# An antibody Fv against Shouchella clausii heme-degrading monooxygenase

The starting design was an antibody Fv that sat across helices, strands and loops of its target, the heme-degrading monooxygenase from Shouchella clausii. All structures and outcomes here were computed predictions, and none was measured in a lab.

Target sequence: MVIVANKTLIRKGEGHKLVKRFDKIGKIEMQKGFLGLEVLVNAKEKEVDEVTISTRWETKADFHAWTKSEAFREAHSGRNARPDYILGNEIEFYDVEVVRMPIAQAQ

Starting design: VH: QVQLVQSGAEVKKPGASVKVSCKASGYTFDDYFINWVRQAPGQGLEWMGWINILLGQTNYAQKVQGRVTMTADTSTSTAYMDLRSLRSDDTAVYYCARSYALTTLLEMDVWGQGTTVTVSS VL: DIVMTQTPLSLSVTPGQPASISCKSSQSEYKEVLYLFLYWYLQKPGQPPQLLIYKASNRASGVPDRFSGSGSGTDFTLKISRVEAEDVGIYYCMQSLRGQGTFGQGTKVEIK

The two are predicted to dock like this:
Amino acid sequence: MVIVANKTLIRKGEGHKLVKRFDKIGKIEMQKGFLGLEVLVNAKEKEVDEVTISTRWETKADFHAWTKSEAFREAHSGRNARPDYILGNEIEFYDVEVVRMPIAQAQ
Amino acid sequence: QVQLVQSGAEVKKPGASVKVSCKASGYTFDDYFINWVRQAPGQGLEWMGWINILLGQTNYAQKVQGRVTMTADTSTSTAYMDLRSLRSDDTAVYYCARSYALTTLLEMDVWGQGTTVTVSS
Amino acid sequence: DIVMTQTPLSLSVTPGQPASISCKSSQSEYKEVLYLFLYWYLQKPGQPPQLLIYKASNRASGVPDRFSGSGSGTDFTLKISRVEAEDVGIYYCMQSLRGQGTFGQGTKVEIK
Repeated sequence: MVIVANKTLIRKGEGHKLVKRFDKIGKIEMQKGFLGLEVLVNAKEKEVDEVTISTRWETKADFHAWTKSEAFREAHSGRNARPDYILGNEIEFYDVEVVRMPIAQAQ
Repeated sequence: QVQLVQSGAEVKKPGASVKVSCKASGYTFDDYFINWVRQAPGQGLEWMGWINILLGQTNYAQKVQGRVTMTADTSTSTAYMDLRSLRSDDTAVYYCARSYALTTLLEMDVWGQGTTVTVSS
Repeated sequence: DIVMTQTPLSLSVTPGQPASISCKSSQSEYKEVLYLFLYWYLQKPGQPPQLLIYKASNRASGVPDRFSGSGSGTDFTLKISRVEAEDVGIYYCMQSLRGQGTFGQGTKVEIK
């Protein structure tokens, strides 16, 4: 399992514009190996808004297949191609070595 | 080995167009942007723009907006820069350089050898 | 209209001595994060440019320890602790905020 964290730096006060783009289910939810998506807001930044799009995948190959899909192309087209409120982004890949889950309600 | 190999030198008249090619090898072509950077004789580097190979999207420097078209052919792993309405101040060495496509951090880690374009009457 | 201003524009250095190059960005808005988009390139005589430093202070693969980058806000510095003959060339800082590349005017480093 891999986590792909896309850390996006946004003009101060405009981070909600990126968050809102994830209000509804998209075509990513139907992609092979997709395991979930979280939109994370870092409240510590003072001069910019920081919004991280974290996706989980069964394999890194499944993530790369999505980036080459028509669904990905559609998600990054038109007004979504390069929003003027985005200052930049970087992507980090994490191999998930250990997962610990809550114990089912036994007490 | 990761390489970017560019087409040969060009001599053009003012008002003509030039199309420079940049052939990639040794890596997955559509994982990277191709940037174009030029350098006039005795001058510094000037970033002209990039193409996102995967998405076909482009981003041009304002100074060349409207005169430049960047394209790619994934079947031949080749990027192209077409500069139109040439002027004498377009005389330069033109470089292609790759940067990772999923980020806007223009870390240009591999460069072509450069293509000299001379515009003279 | 972003301007990257390098000083000095030319250095003549005795081999084995240090060199220092300054780069100042006219981009004052978002200066707290500008370092993430700040690079140094070296163009050796007759060669294409090569990446030396990214994110203001990270050395690119294969770049010797004698090169170090630093800075914050709008002010950045490249240092060469001991200049060698192979370090001769033109050094460029560059920023890429909002995906738009802007190079400084370059600093020529020569050996005396």

Binder residues carry HC (heavy chain) or LC (light chain), and residues without either label belong to the target. Numbering is sequential along each chain and follows no antibody scheme.

The heavy chain covered the target's helices. HC D30 and HC D31 formed salt bridges with K68, HC L54 and HC L55 lay along the stretch from T67 to R73, and HC W50 and HC N59 met the loop residue R82. In CDR-H3, HC L102 reached among F63, T67, F72 and I91, while HC T104 hydrogen-bonded to N89.

On the light chain, CDR-L1 ran along E47 and V48 and over L9. LC K55 paired with E90, and LC R98 in CDR-L3 rested against L87.

## LC R98G

The LC R98G mutant ranked about level with the starting design. The arginine had touched target L87 and hydrogen-bonded to the D84 backbone, but it also held a positive charge near R11. Glycine kept only the backbone hydrogen bond with L87. Relief from repulsion may have offset the loss of useful side-chain contacts.

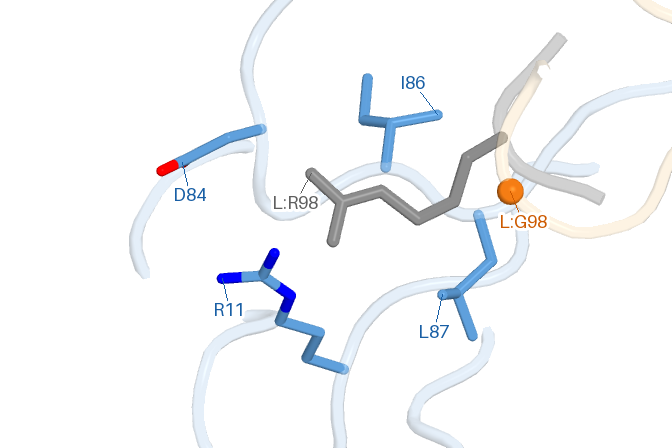
LC R98G, with the old side chain in gray, the new residue in orange and target R11, D84, I86 and L87 in blue. Each close-up shows one of several predicted models, with close polar atoms joined by dashes; only those that persist from model to model count as bonds in the text.

## LC F37Y/R98W

Predicted affinity was essentially unchanged by LC F37Y/R98W. In CDR-L1, LC Y37 covered target L9 and G88 as phenylalanine had. LC W98 gave up the charge and the D84 bond, lay against R11, I86 and L87, and kept the backbone bond. Elsewhere, the HC D31 salt bridge to K68 and the HC W50 contact with R82 disappeared, so gains and losses may have cancelled.

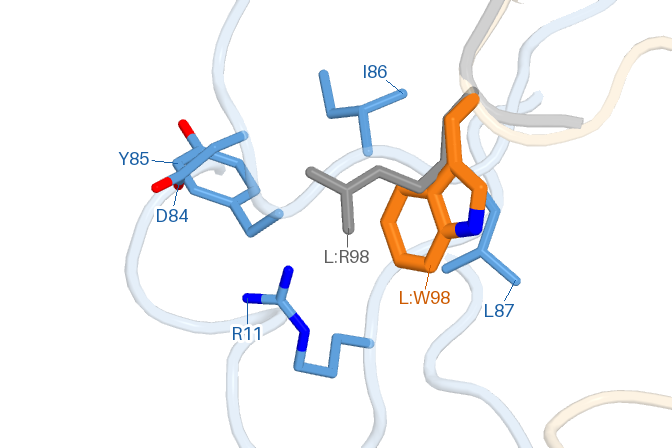
LC R98W beside target R11, D84, Y85, I86 and L87.

## HC Y100F and LC E32S

Combining HC Y100F with LC E32S left the ranking about where it was. HC Y100 in CDR-H3 had only grazed target H64 and F93, and phenylalanine found no lasting contact. LC E32 had placed a negative charge near E45 and E47. Serine removed that charge and still hydrogen-bonded to E47, though it no longer packed against it. Easing this apparent repulsion brought no net benefit in this pairing.

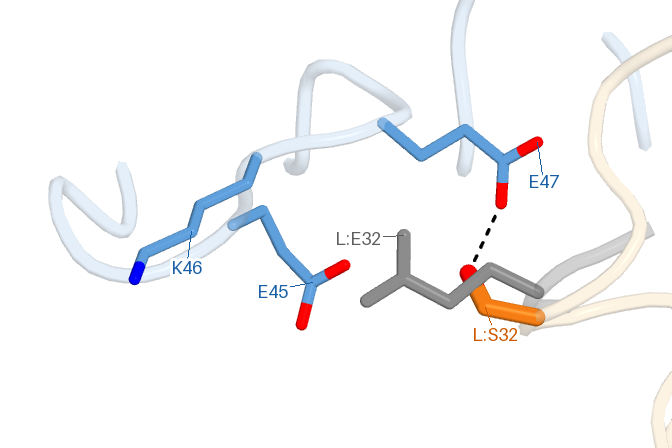
LC E32S beside target E45, K46 and E47.

## LC K31E/E32R

The charge swap LC K31E/E32R also ranked alongside the starting design. LC residue 31 bonded to target E47 through its backbone, which either side chain allowed. LC R32 replaced the like-charge pairing with a salt bridge to E45, while HC N59 lost its hold on R82. The new glutamate next to an acidic loop may have offset the bridge, but the mutations were not tested separately.

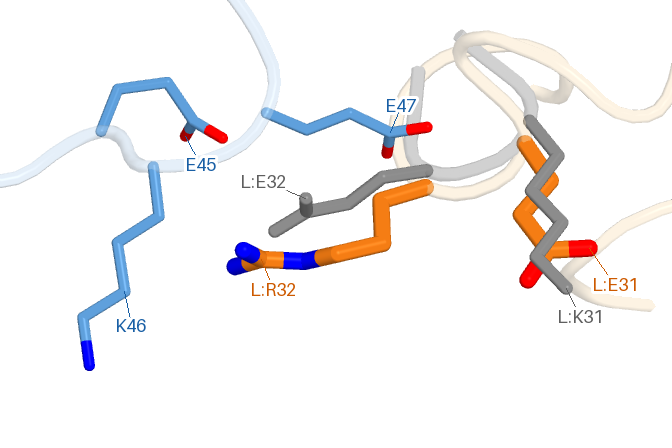
LC K31E/E32R with target E45, K46 and E47.

## LC F37V

Predicted affinity was lower with LC F37V. The phenylalanine ring had rested on target L9 and G88, whereas valine made no consistent contact. LC L36 picked up a contact with L9, but that did not compensate. Glycine leaves the strand backbone exposed, and a flat ring probably covered this surface in a way that short, branched valine could not. That reading also fits the earlier tolerance of tyrosine.

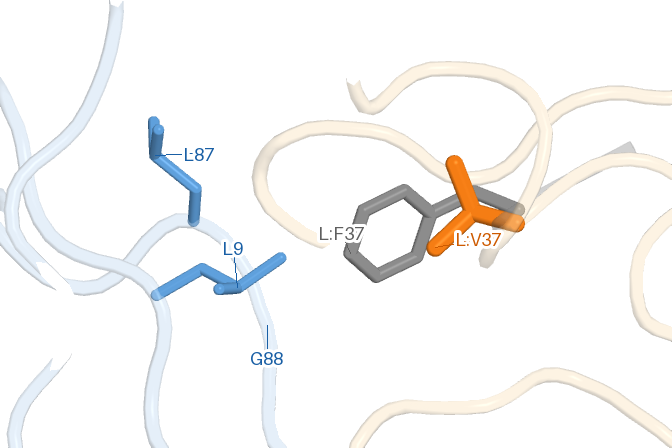
LC F37V with target L9, L87 and G88.

## LC Y30W/E32N

LC Y30W/E32N ranked lower than the starting design, which remained the best design so far. LC Y30 had touched target R11, V48 and L87, and tryptophan lost V48. LC N32 still contacted and hydrogen-bonded to E47, but the bond from its own backbone was gone. A bulkier ring may have shifted CDR-L1, although either mutation could have been responsible.

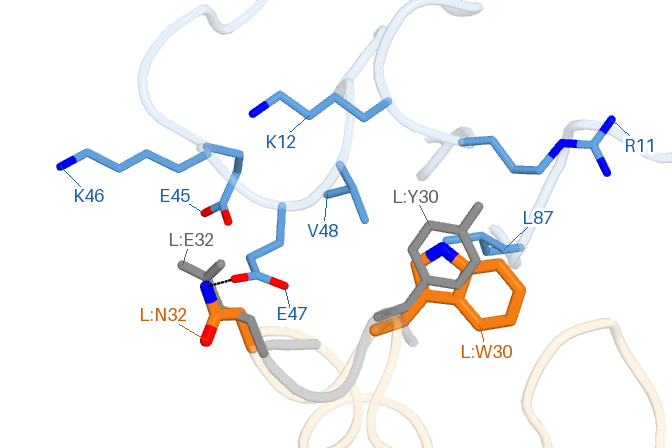
LC Y30W/E32N among target R11, E45, E47, V48 and L87.

## LC R98Y

On its own, LC R98Y gave slightly higher predicted affinity and became the best design so far. Tyrosine lost the D84 hydrogen bond but preserved the backbone bond with L87, and it lay against R11, I86 and L87. LC F37 also gained contact with L87.

An uncharged ring plausibly suited a patch made of an arginine and aliphatic side chains, removing repulsion while supplying packing that glycine lacked. Tryptophan had reached the same residues without a gain, though alongside LC F37Y, so those contacts alone did not guarantee a benefit.

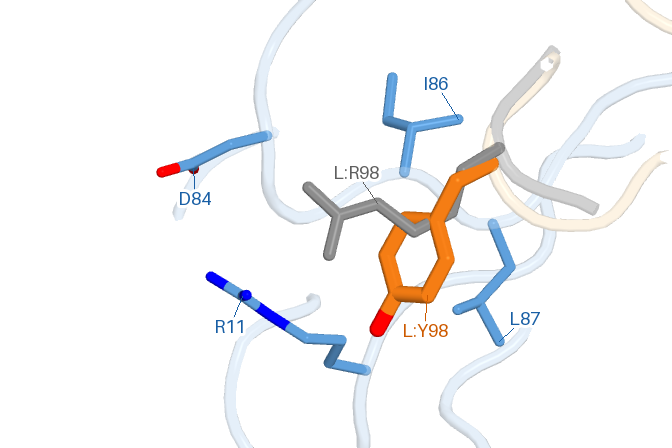
LC R98Y beside target R11, D84, I86 and L87.

## LC Y30F/E32R

Added to the design carrying LC Y98, LC Y30F/E32R ranked higher, and both mutations were carried forward. LC F30 stayed against target R11, V48 and L87 but lost the contacts tyrosine had made with E47. LC R32 kept the backbone bond to E47 and formed a salt bridge with E45. In CDR-H3, HC T103 settled against N89 and I91 as HC T104 lost some hydrogen bonding to N89.

A better charge match with the acidic loop is a reasonable explanation. However, arginine was not tested alone, and it had brought no gain when paired with LC K31E.

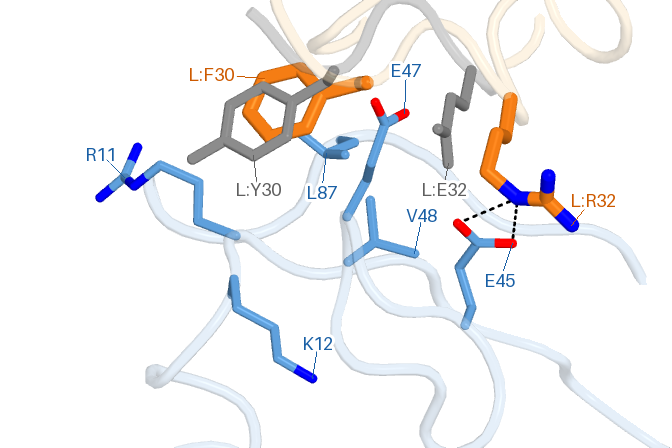
LC Y30F/E32R among target R11, E45, E47, V48 and L87.

## HC Q57E and LC F30Y/L36I

The mutant with HC Q57E and LC F30Y/L36I ranked about the same as the best design so far and was not kept. In CDR-H2, HC E57 traded hydrogen bonds to the H76 and A81 backbones for a salt bridge with R82. LC Y30 recovered its backbone bond to E47, and LC I36 packed against E90, which leucine had only brushed. The new salt bridge may have done little more than replace the bonds it cost.

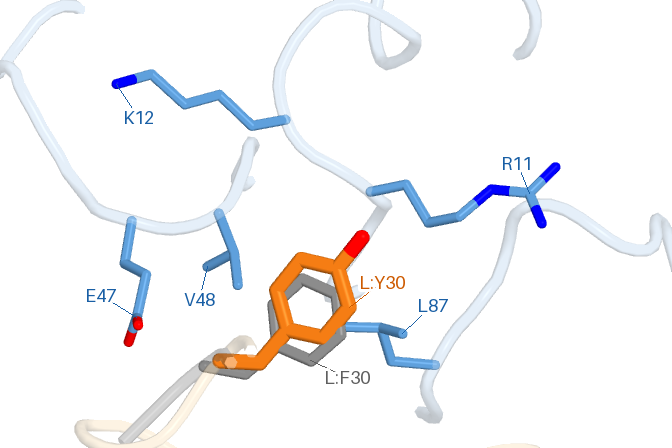
LC F30Y with target R11, K12, E47, V48 and L87.

## LC L97W

Predicted affinity was far lower after LC L97W. This CDR-L3 leucine had rested on target L87. The mutant could not be placed reliably on the target, so there were no new contacts to interpret. Tryptophan may have been too large for the space beside L87, but that remains a guess.

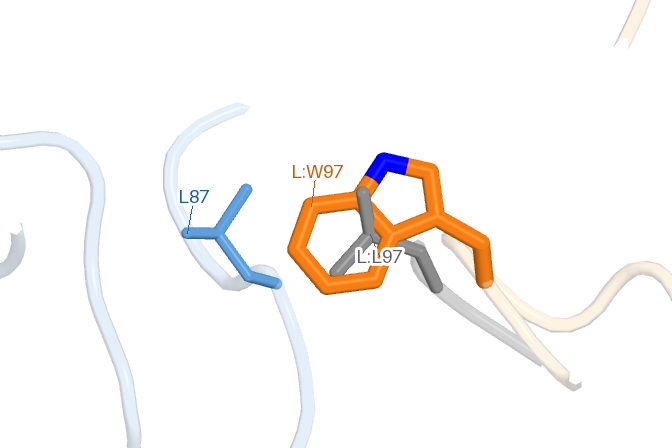
LC L97W and target L87.

## LC L36S

LC L36S made no appreciable difference to the ranking and was set aside. Leucine had sat at the fringe of target L9 and E90, and serine formed a hydrogen bond with E90. Meanwhile HC D30 and HC L54 lost packing against K68, and HC L54 lost its bond to R73. A surface hydrogen bond competes with water, which may explain why adding one achieved little.

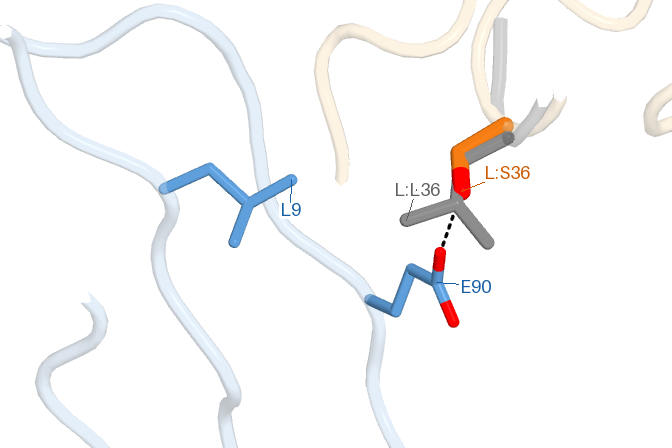
LC L36S with target L9 and E90.

## LC F30Y/L36I/Y98R

With LC F30Y/L36I/Y98R, predicted affinity held roughly steady, and the best design so far was retained. LC Y30 touched the same residues as phenylalanine, and LC I36 met target E90. LC R98 lost the ring's packing against R11 and I86 and brought positive charge back near R11. The other mutations may have masked a small cost from that reversal.

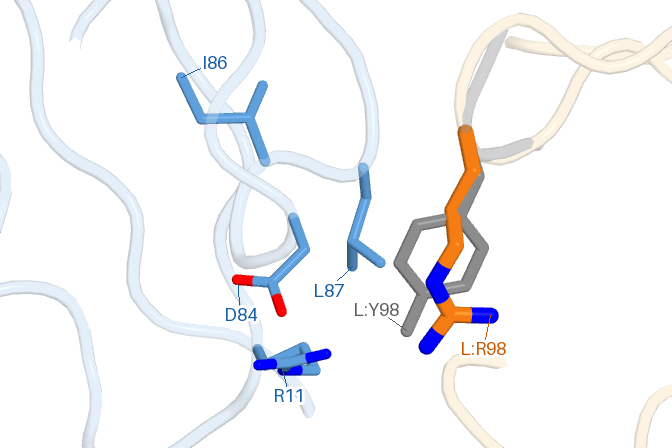
LC Y98R beside target R11, D84, I86 and L87.

## LC F30Y/R32S/L36I

LC F30Y/R32S/L36I ranked slightly higher and became the best design so far. LC Y30 kept its ring contacts and regained the backbone bond to target E47. LC S32 gave up the E45 salt bridge and packing against E47, but kept the backbone bond and added a side-chain hydrogen bond to E47. LC I36 again leaned on E90.

The E45 salt bridge therefore appeared dispensable in this setting. Serine could not take sole credit, because the earlier mutants containing LC F30Y/L36I each carried another mutation that might have hidden a gain.

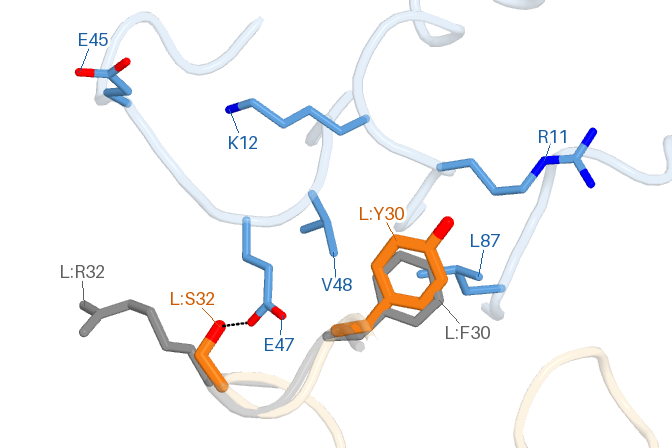
LC F30Y/R32S among target R11, E45, E47, V48 and L87.

## LC Y30F/S32R/Y98R

Against this new reference, LC Y30F/S32R/Y98R had lower predicted affinity. LC F30 lost the backbone bond to target E47, and LC R32 exchanged serine's side-chain bond for the E45 salt bridge. LC R98 again faced R11 with a like charge and no longer touched I86. The decline was consistent with a modest preference for LC Y98, though it could not be divided among the mutations.

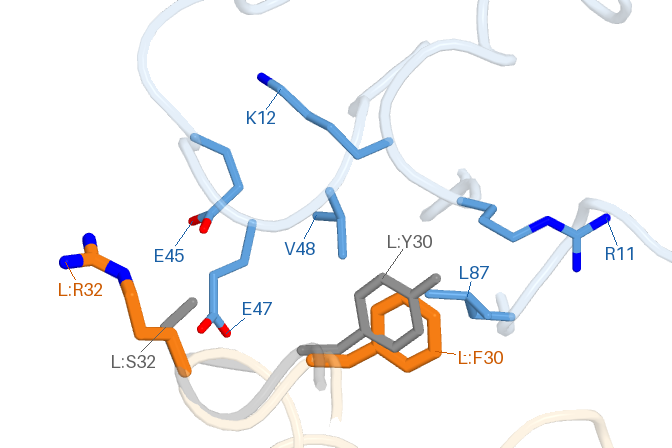
LC Y30F/S32R among target R11, E45, E47, V48 and L87.

## LC Y30E/I36N/S96V

The LC Y30E/I36N/S96V mutant ranked far lower than the best design so far. LC E30 still touched target V48 and L87 but lost the R11 contact and the E47 bond, and it formed no salt bridge with R11 despite its opposite charge. LC N36 left E90 and only skimmed L9. In CDR-L3, LC S96 had been marginally in touch with L87, valine made no stable contact, and neighbouring LC L97 came away from L87. Poorer packing around R11 and L87 probably contributed, but no single mutation could be blamed.

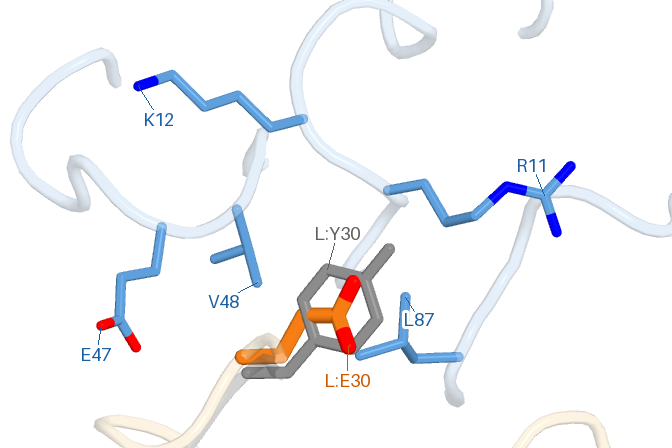
LC Y30E with target R11, K12, E47, V48 and L87.

## The final design: LC E32S/L36I/R98Y

The best design overall came from the LC F30Y/R32S/L36I mutant. Because LC residue 30 had returned to tyrosine, it differed from the start only by LC E32S/L36I/R98Y. It ranked far higher than the starting design, and its interface was predicted with confidence.

Final design: VH: QVQLVQSGAEVKKPGASVKVSCKASGYTFDDYFINWVRQAPGQGLEWMGWINILLGQTNYAQKVQGRVTMTADTSTSTAYMDLRSLRSDDTAVYYCARSYALTTLLEMDVWGQGTTVTVSS VL: DIVMTQTPLSLSVTPGQPASISCKSSQSEYKSVLYIFLYWYLQKPGQPPQLLIYKASNRASGVPDRFSGSGSGTDFTLKISRVEAEDVGIYYCMQSLYGQGTFGQGTKVEIK

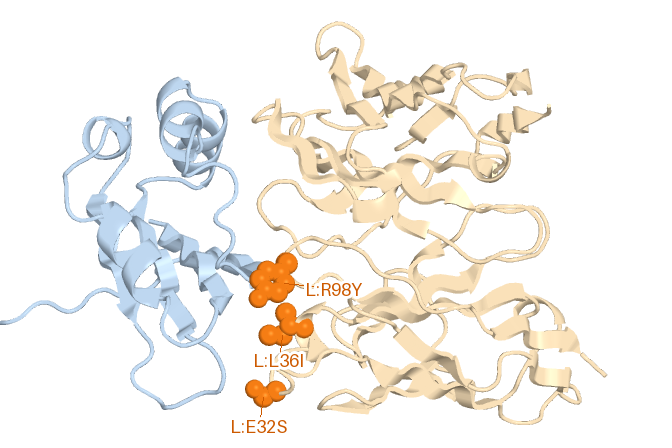
The whole final complex, with the target in pale blue, the binder in pale orange and the side chains that differ from the start as orange spheres.

## What the predictions favored

The predictions favored uncharged packing over the target patch formed by L9, R11, V48, I86, L87 and G88. That meant tyrosine or phenylalanine at LC 30 and LC 37, leucine at LC 97, and preferably tyrosine at LC 98, with its backbone bonded to L87.

At the acidic loop, the higher-ranking designs kept CDR-L1 backbone bonds to E47 and had serine or arginine at LC 32, although those gains always came with other mutations. LC 36 was more permissive, accepting leucine, serine or isoleucine near E90.

The unchanged heavy chain supplied the rest of the interface: aspartates at HC 30 and HC 31 against K68, leucines at HC 54, HC 55 and HC 102 against the helices, HC W50 and HC N59 at R82, and CDR-H3 backbone bonds to N89. These positions were never mutated, so their preferences remained untested.

The predictions argued against a short side chain such as valine at LC 37 and against tryptophan at LC 97. They also disfavored the combinations that placed tryptophan or glutamate at LC 30. An added salt bridge or hydrogen bond did not reliably raise predicted affinity, whereas every lower-ranking mutant with an interpretable structure had lost some packing on the patch around L87.